Substitutions in a minibinder against a Streptomyces SnoaL-like protein

The target was a SnoaL-like domain-containing protein from Streptomyces.

Target sequence: MELATVLDRLAVDTLVTEYARAVAGGDPEACRPLCVPGAVLDDPVLDVRQENRGRTVPRPEGRDEGPRPYQHLIVNRRVAFERREGEVGDLAVVDADFVTPMRSNGPGRIADTVRGGRYRMRGVRTAEGWRLSEVVAQEVWQGGASVAGPN

Starting binder sequence: KDKDKDKDDDEDDDDRKKMRKEIAELLALLLRLQKRFAKYGSEYQREILQAIIDALEFARNSGNMKQVLYVLKQAVSEFFSNYVSS

Folding the sequences together gives this model.
Amino acid sequence: MELATVLDRLAVDTLVTEYARAVAGGDPEACRPLCVPGAVLDDPVLDVRQENRGRTVPRPEGRDEGPRPYQHLIVNRRVAFERREGEVGDLAVVDADFVTPMRSNGPGRIADTVRGGRYRMRGVRTAEGWRLSEVVAQEVWQGGASVAGPN
Amino acid sequence: KDKDKDKDDDEDDDDRKKMRKEIAELLALLLRLQKRFAKYGSEYQREILQAIIDALEFARNSGNMKQVLYVLKQAVSEFFSNYVSS
């Protein structure tokens, strides 16, 4: 594998890792530098906190909300290039699986539930380097509450 | 013989037992690894490892065991490839 190809693959894979960290950290500002302006983010893990948007009343932390992510594992990553000319406008596609342990009411529980699915992501080479242009979650599933009773 | 619900239950129970055994084996491996990474790992590596352990414990207690285990086996494999075998 040529060095330039390895570096491009590493750069795209790094974007995926940094996206996972941003989602797990719950800071929407952390996603912005990873993406082009107007990037499409169709990801239910990102949307968990947005259920409460549009309300004008302050909402106390932990009052009436479901579990929140505290880690976001993106695995089984497959990076392919649809265009790789070594110039602005090159295109990458990433397919991956993800799993997201979630908890309520802060640290003190291992996990209340786990969400998962598949990602289709797209990246584009810009003048500033590779950036995400699309993240779409597909085949999303969620585990229920723990089954009562030991094994 | 066609009324042998134990055979039908055994097959479904057998699959669940196999998955629980696999989860237990993975947890045992990861908990030993966690002790080593407490000494030599970065904070990020320890957080990833703890998250995999958390999700496996959830899967052991969950009716949605198969989907969670499939993805977590990939996460374990990649953790080893990235931070243990390389």

None of these binders was made or tested; all structures and binding effects were predicted.

The first candidate changed the binder's I to K at position 48 and Q to P at position 67. For this pair, predicted binding was lower than for the starting design. In helix 2, K48 packed against target L73, which isoleucine had only grazed, but brought a positive charge near target R77. P67 kept the contact with target W141, though proline can disturb a helix. Either repulsion or strain in helix 3 could have been responsible.

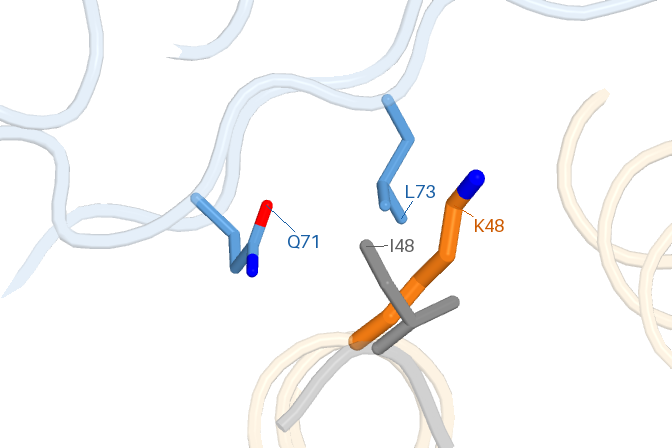
I to K at position 48 beside target Q71 and L73, with the old side chain gray, the new one orange and target residues blue. The close-ups each come from a single predicted structure, whose polar contacts are dashed; the text goes by what most predictions agree on, which may be fewer bonds.

After F to N at position 58 and Q to L at position 67, the binder was predicted to bind far more loosely. In helix 2, F58 had lain across target D112, T113, V114, G143 and G144, while Q67 had rested on target W141. The candidate could not be placed reliably. Glycines leave backbone exposed for a flat ring to cover, so losing phenylalanine was a plausible cause, though it was not changed alone.

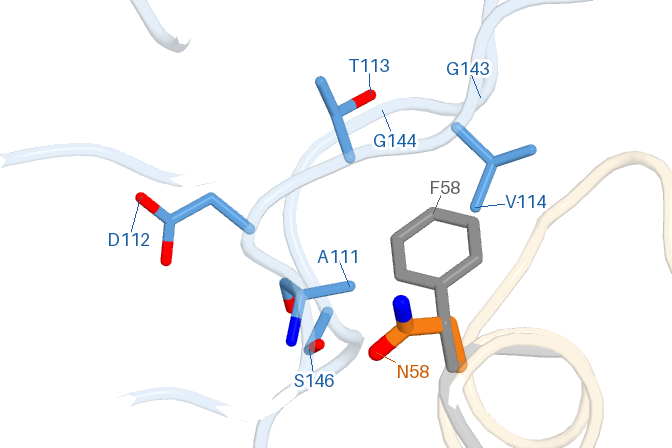
F to N at position 58, overlaid on the earlier pose, with target A111 to V114, G143 and G144.

Relative to the running best, D to N at position 54 with E to N at position 78 seemed, in the model, to strongly disfavor complex formation. The binder's D54 had hydrogen-bonded to target Y70 and packed against I110. Its E78, in helix 3, had touched target V75 and hydrogen-bonded to the backbone of N76. No dependable pose emerged, perhaps because neutral amides generally accept hydrogen bonds less strongly than carboxylates.

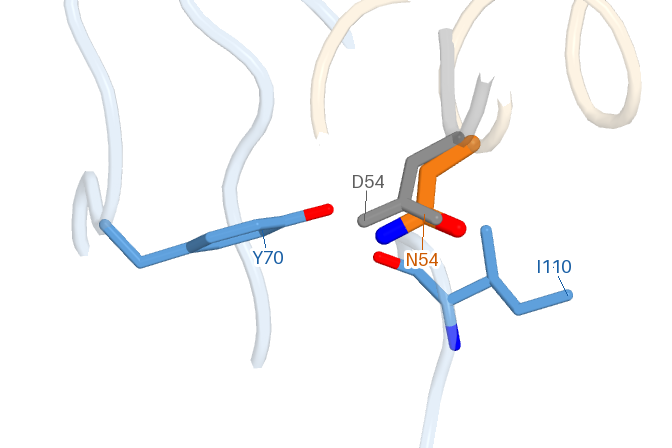
D to N at position 54, overlaid on the earlier pose, with target Y70 and I110.

Due to A to V at position 51 and F to L at position 58, the predicted interaction was severely undermined. The binder's small A51 had sat against target Q71, and the new binding arrangement was uncertain. Valine may have crowded that spot, or leucine, though hydrophobic, may have stood in poorly for the flat ring.

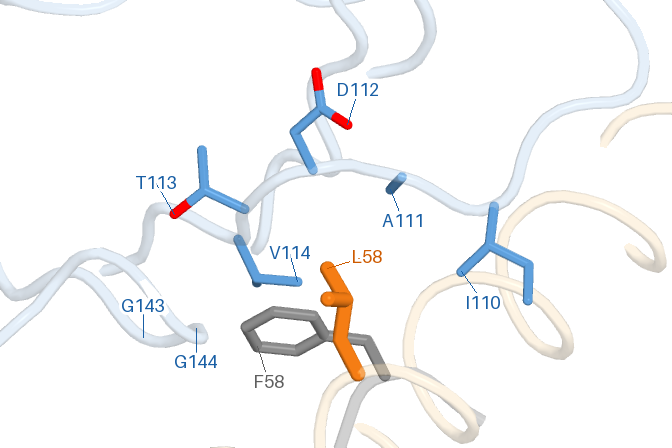
F to L at position 58, with target I110 to V114, G143 and G144.

With Y to R at position 44 in place, predicted binding was weaker than for the running best. The binder's Y44, in helix 2, had packed against R21 on a target helix. This lone substitution left the pose in doubt. It probably exchanged a favorable ring-to-arginine contact for repulsion between like charges.

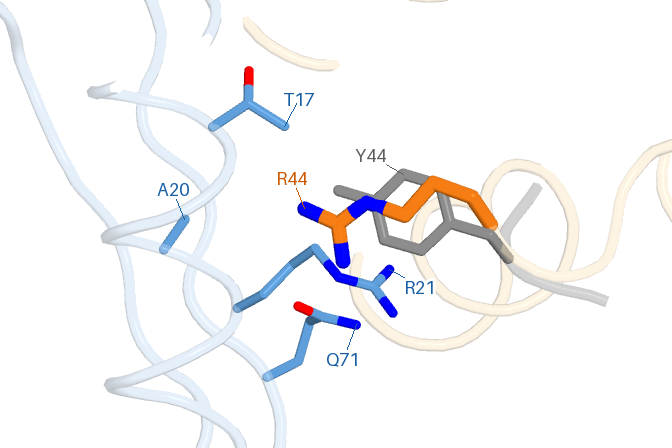
Y to R at position 44, with target T17, A20, R21 and Q71.

With the running best as the baseline, E to S at position 47 and A to V at position 75 lowered predicted affinity. Both old side chains had made only glancing contact. The binder's S47 now hydrogen-bonded to target Q71, and its new valine packed against target L73 and V75. However, Y44 lost its hold on target R21, suggesting that the local gains came at a cost elsewhere.

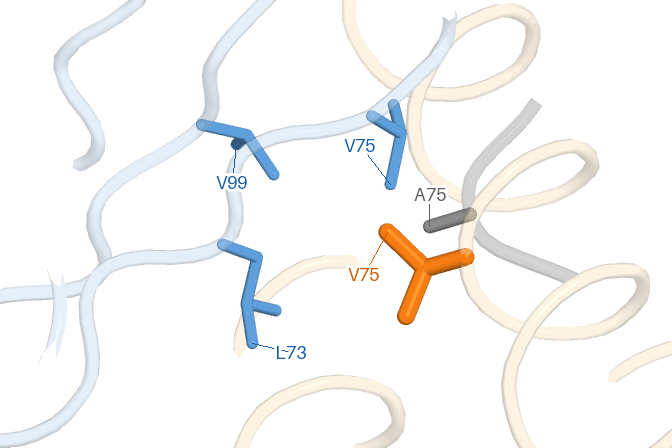
A to V at position 75, with target L73, V75 and V99.

For D to E at position 13 together with Q to R at position 67, predicted binding was higher, and this candidate became the running best. Position 13, in helix 1, had no lasting target contact in either form. The binder's R67 lay against target W141, as glutamine had. Arginine can pair favorably with an aromatic ring, but the unchanged contacts did not explain the gain or show which substitution produced it.

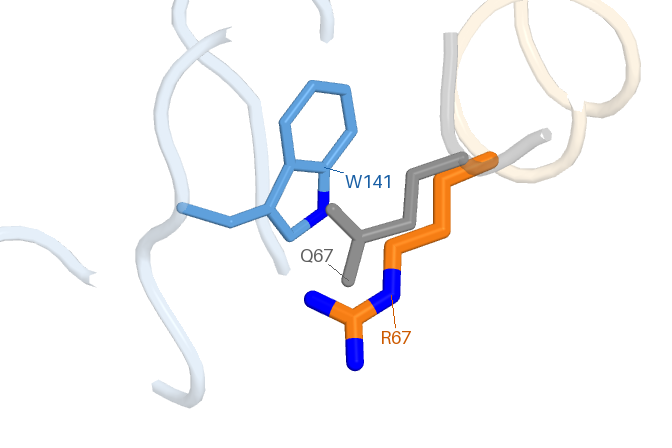
Q to R at position 67, with target W141.

After F to V at position 58 and Q to N at position 74, the binder was expected to bind more loosely. Its V58 touched target A111, T113 and V114 but gave up D112 and G143. In helix 3, N74 retained glutamine's contacts with target V75 and N76. The altered packing pointed toward the missing ring, although the shorter amide could also have mattered.

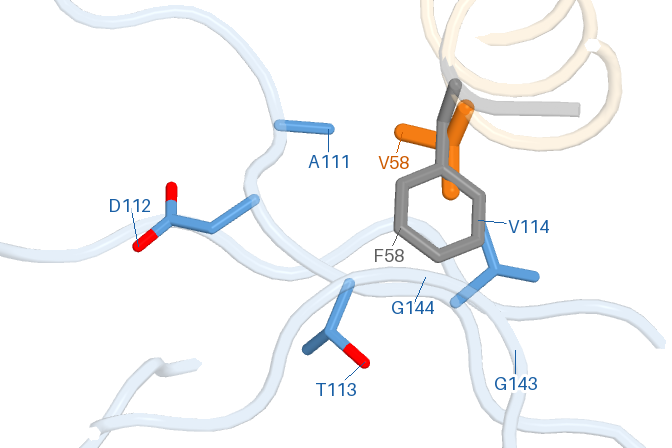
F to V at position 58, with target A111 to V114, G143 and G144.

Relative to the running best, Y to D at position 44, N to Q at position 64 and V to I at position 71 seemed, in the model, to disfavor complex formation. The binder's D44 replaced ring packing with a salt bridge to target R21, and I71 added target F98 to valine's contacts with D97 and V99. In the loop before helix 3, however, Q64 lost asparagine's hydrogen bond to the backbone of target Q142 and only brushed G143. That loss, or the removal of tyrosine, may have outweighed the additions.

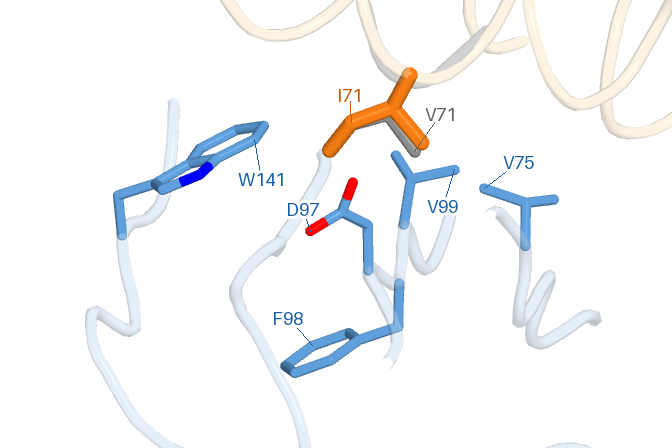
V to I at position 71, with target V75, D97, F98, V99 and W141.

Under Q to V at position 74, the predicted interaction was essentially undisturbed, and the running best kept its glutamine. Valine packed against target V75 and N76 just as glutamine had, suggesting that this contact did not need a polar group.

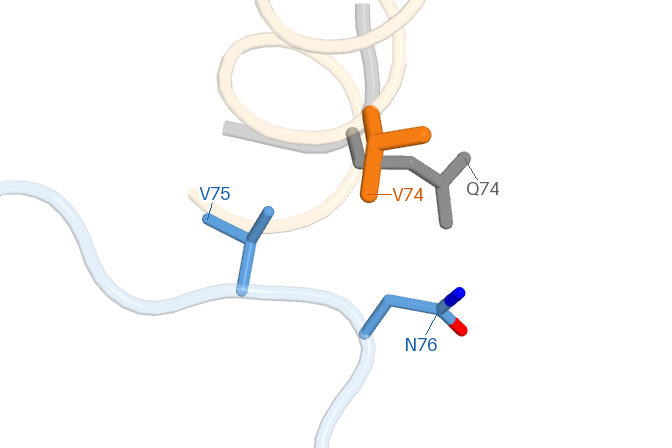
Q to V at position 74, with target V75 and N76.

With Q to I at position 50, A to M at position 51 and E to D at position 57 in place, predicted binding was much weaker than for the running best. Of these helix 2 residues, Q50 had made no consistent contact, E57 had skimmed target I110, and A51 had packed against target Q71. No trustworthy pose was found. Crowding at position 51 would fit both this methionine and the earlier valine, though neither was tried alone.

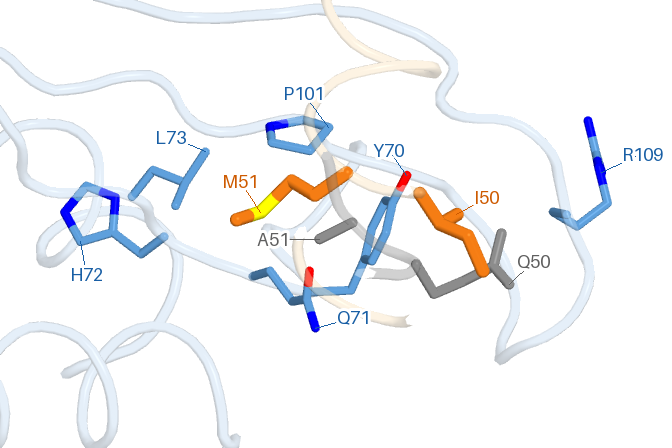
A to M at position 51 and Q to I at position 50, with target Y70 to L73, P101 and R109.

Taking the running best as the baseline, F to S at position 58 and E to I at position 78 sharply lowered predicted affinity, and the binder's placement became unclear. Serine was probably too small to cover the surface around target V114 and G143, while isoleucine's side chain could not reproduce glutamate's hydrogen bond to the backbone of target N76.

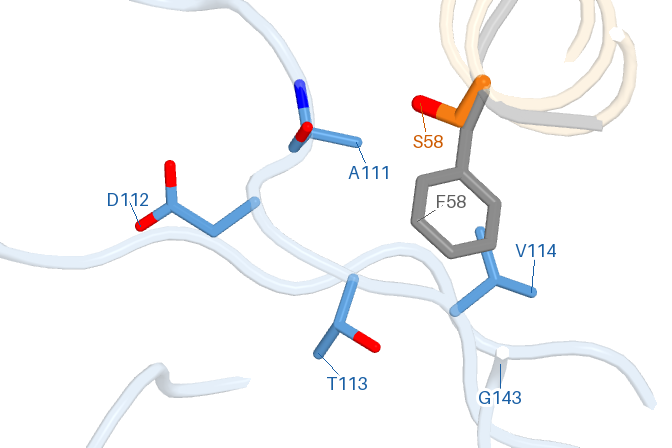
F to S at position 58, overlaid on the earlier pose, with target A111 to V114 and G143.

For E to L at position 47 with Y to N at position 70, predicted binding was far lower, and no convincing pose was obtained. The binder's E47 had merely brushed target Q71, and its Y70, in helix 3, had brushed target N76 and D97. Such light contacts did not account for so large a drop.

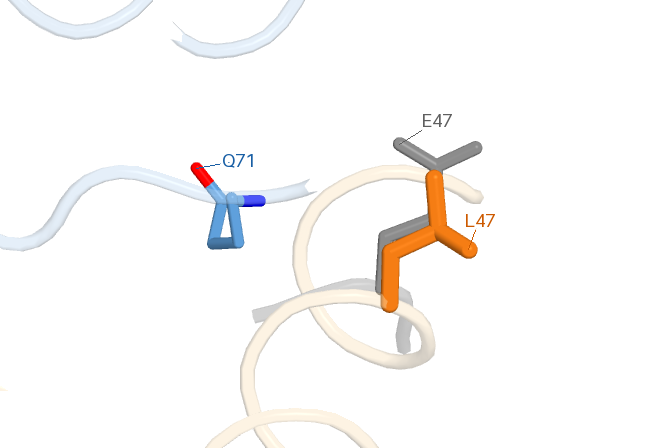
E to L at position 47, overlaid on the earlier pose, with target Q71.

After V to L at position 71, the binder was predicted to bind more tightly, and this became the running best. Leucine kept the packing on target D97 and V99 and also reached W141, while the binder's R67 gained a salt bridge to target E139. This substitution alone produced the gain, plausibly because leucine reaches farther and suits a helix better than valine. The earlier isoleucine had not packed against W141.

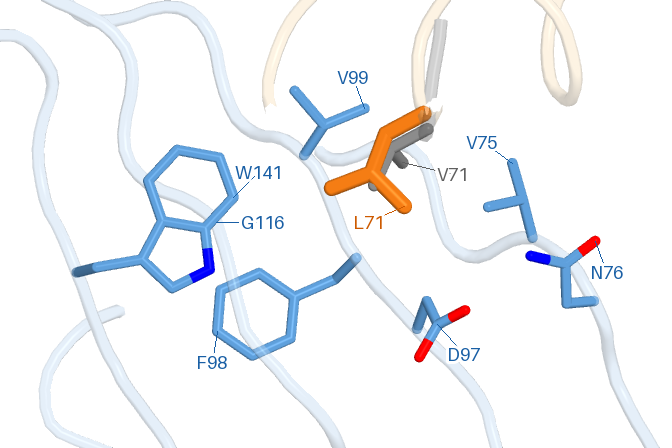
V to L at position 71, with target V75, D97, V99 and W141 among the residues drawn.

Relative to the running best, A to P at position 28, A to M at position 55 and G to D at position 63 seemed, in the model, to favor complex formation, and all three were carried forward. Position 28, in helix 1, remained without steady target contact. In helix 2, A55 had scarcely reached target P101 and V114, whereas M55 packed against both, plus L73 and V99, as a flexible nonpolar chain might be expected to do. In the loop, D63 turned a faint touch on target G144 into packing and hydrogen bonding, including a backbone-to-backbone bond. These gains may have outweighed losing the binder's R67 salt bridge and its L72 packing on target V99, but their shares could not be separated.

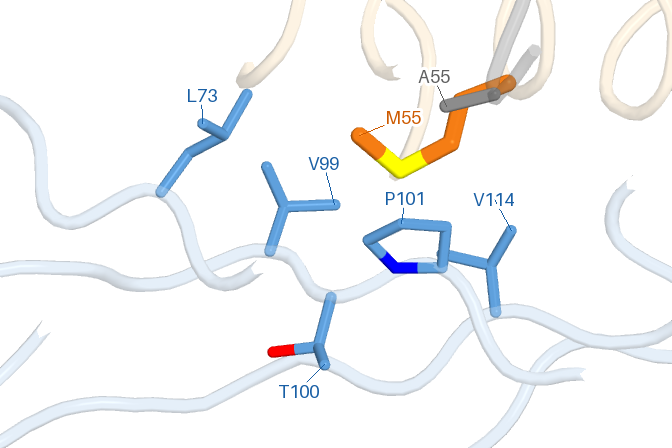
A to M at position 55, with target L73, V99, T100, P101 and V114.

Due to V to I at position 68 and L to M at position 72, the predicted interaction was undermined. In helix 3, I68 kept valine's contacts with target V114 and W141, and M72 packed on target L73 where leucine had grazed V99. Yet the binder's D63 lost its hydrogen bonding to target G144, and N64 its packing on G143. The new side chains may have nudged the loop out of position.

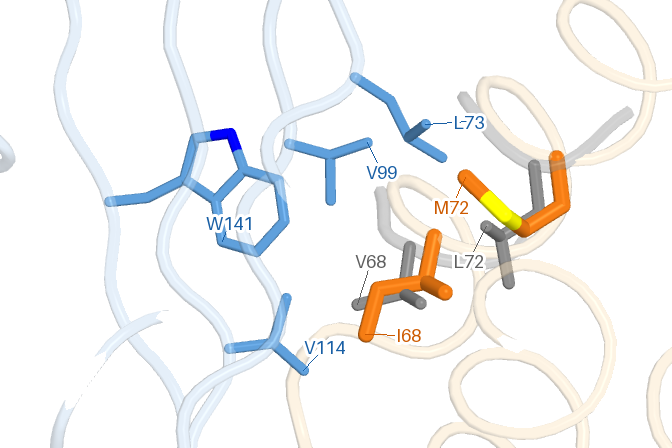
V to I at position 68 and L to M at position 72, with target L73, V99, V114 and W141.

With K to S at position 7, M to I at position 55 and N to Q at position 64 in place, predicted binding was weaker than for the running best. Position 7, in helix 1, had no persistent contact either way. The binder's I55 held target V99 and P101 but lost L73 and V114, and V68 also left V114. Q64 still packed on target W141 and G143 but again lacked the bond to the Q142 backbone. Isoleucine was perhaps too short and glutamine too long.

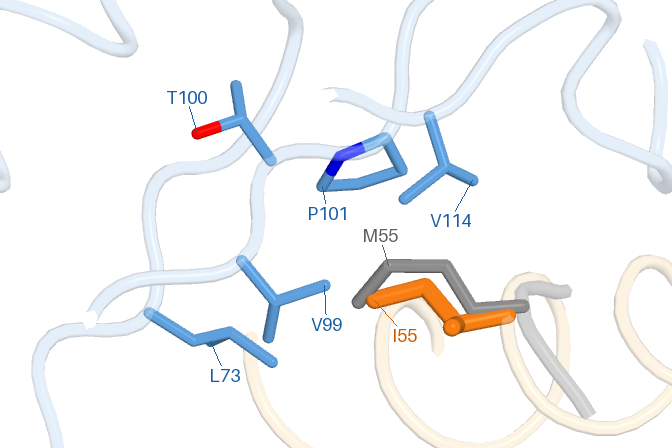
M to I at position 55, with target L73, V99, T100, P101 and V114.

With the running best as the baseline, A to N at position 38 and M to I at position 55 greatly lowered predicted affinity. Neither residue at position 38 engaged the target steadily. The binder's I55 touched target V99, P101 and V114 but again missed L73. Its V68 lost target V114, and D63 lost the backbone-to-backbone bond with target G144. Both isoleucine candidates thus hinted that methionine's reach mattered, although asparagine may also have destabilized helix 1.

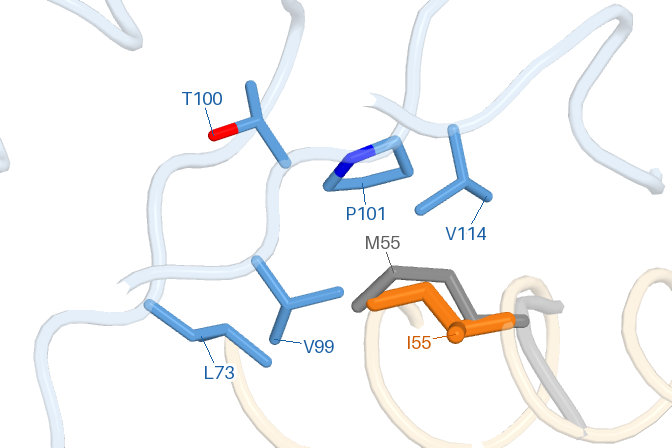
M to I at position 55, with target L73, V99, T100, P101 and V114.

The best design overall carried E13, P28, M55, D63, R67 and L71. It was predicted to bind far better than the starting design, with a confidently modelled interface.

Final binder sequence: KDKDKDKDDDEDEDDRKKMRKEIAELLPLLLRLQKRFAKYGSEYQREILQAIIDMLEFARNSDNMKRVLYLLKQAVSEFFSNYVSS

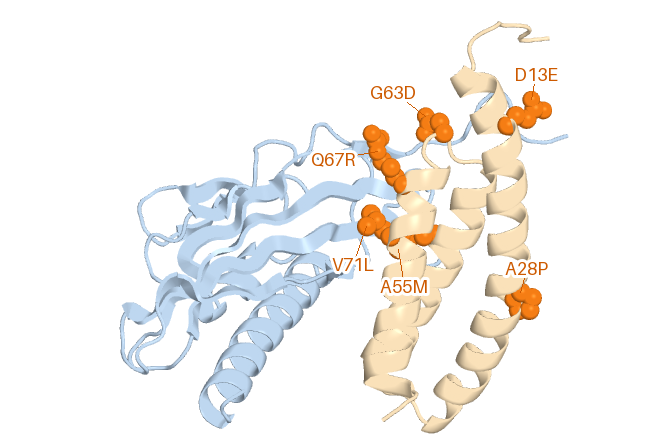
The final complex, with the target pale blue, the binder pale orange and side chains that differ from the start as orange spheres.

The predictions favored a binder that covered the target's nonpolar strand surface: methionine at position 55 across target L73, V99, P101 and V114, leucine at 71 reaching target W141, and valine at 68 and arginine at 67 against the same tryptophan. They favored rings at 58, over target V114, G143 and G144, and at 44, against target R21, with a small alanine at 51. The preferred polar contacts joined the binder's D54 to target Y70, and its D63, N64 and E78 to the backbones of target G144, Q142 and N76, respectively. Position 74 accepted either glutamine or valine.

The predictions argued against replacing F58, enlarging A51, putting isoleucine at 55, lengthening N64, or placing positive charges near target R21 and R77. Most of these preferences rested on combined substitutions and so remained inferences. New contacts often failed to improve predicted binding when established packing or backbone hydrogen bonds were lost alongside them.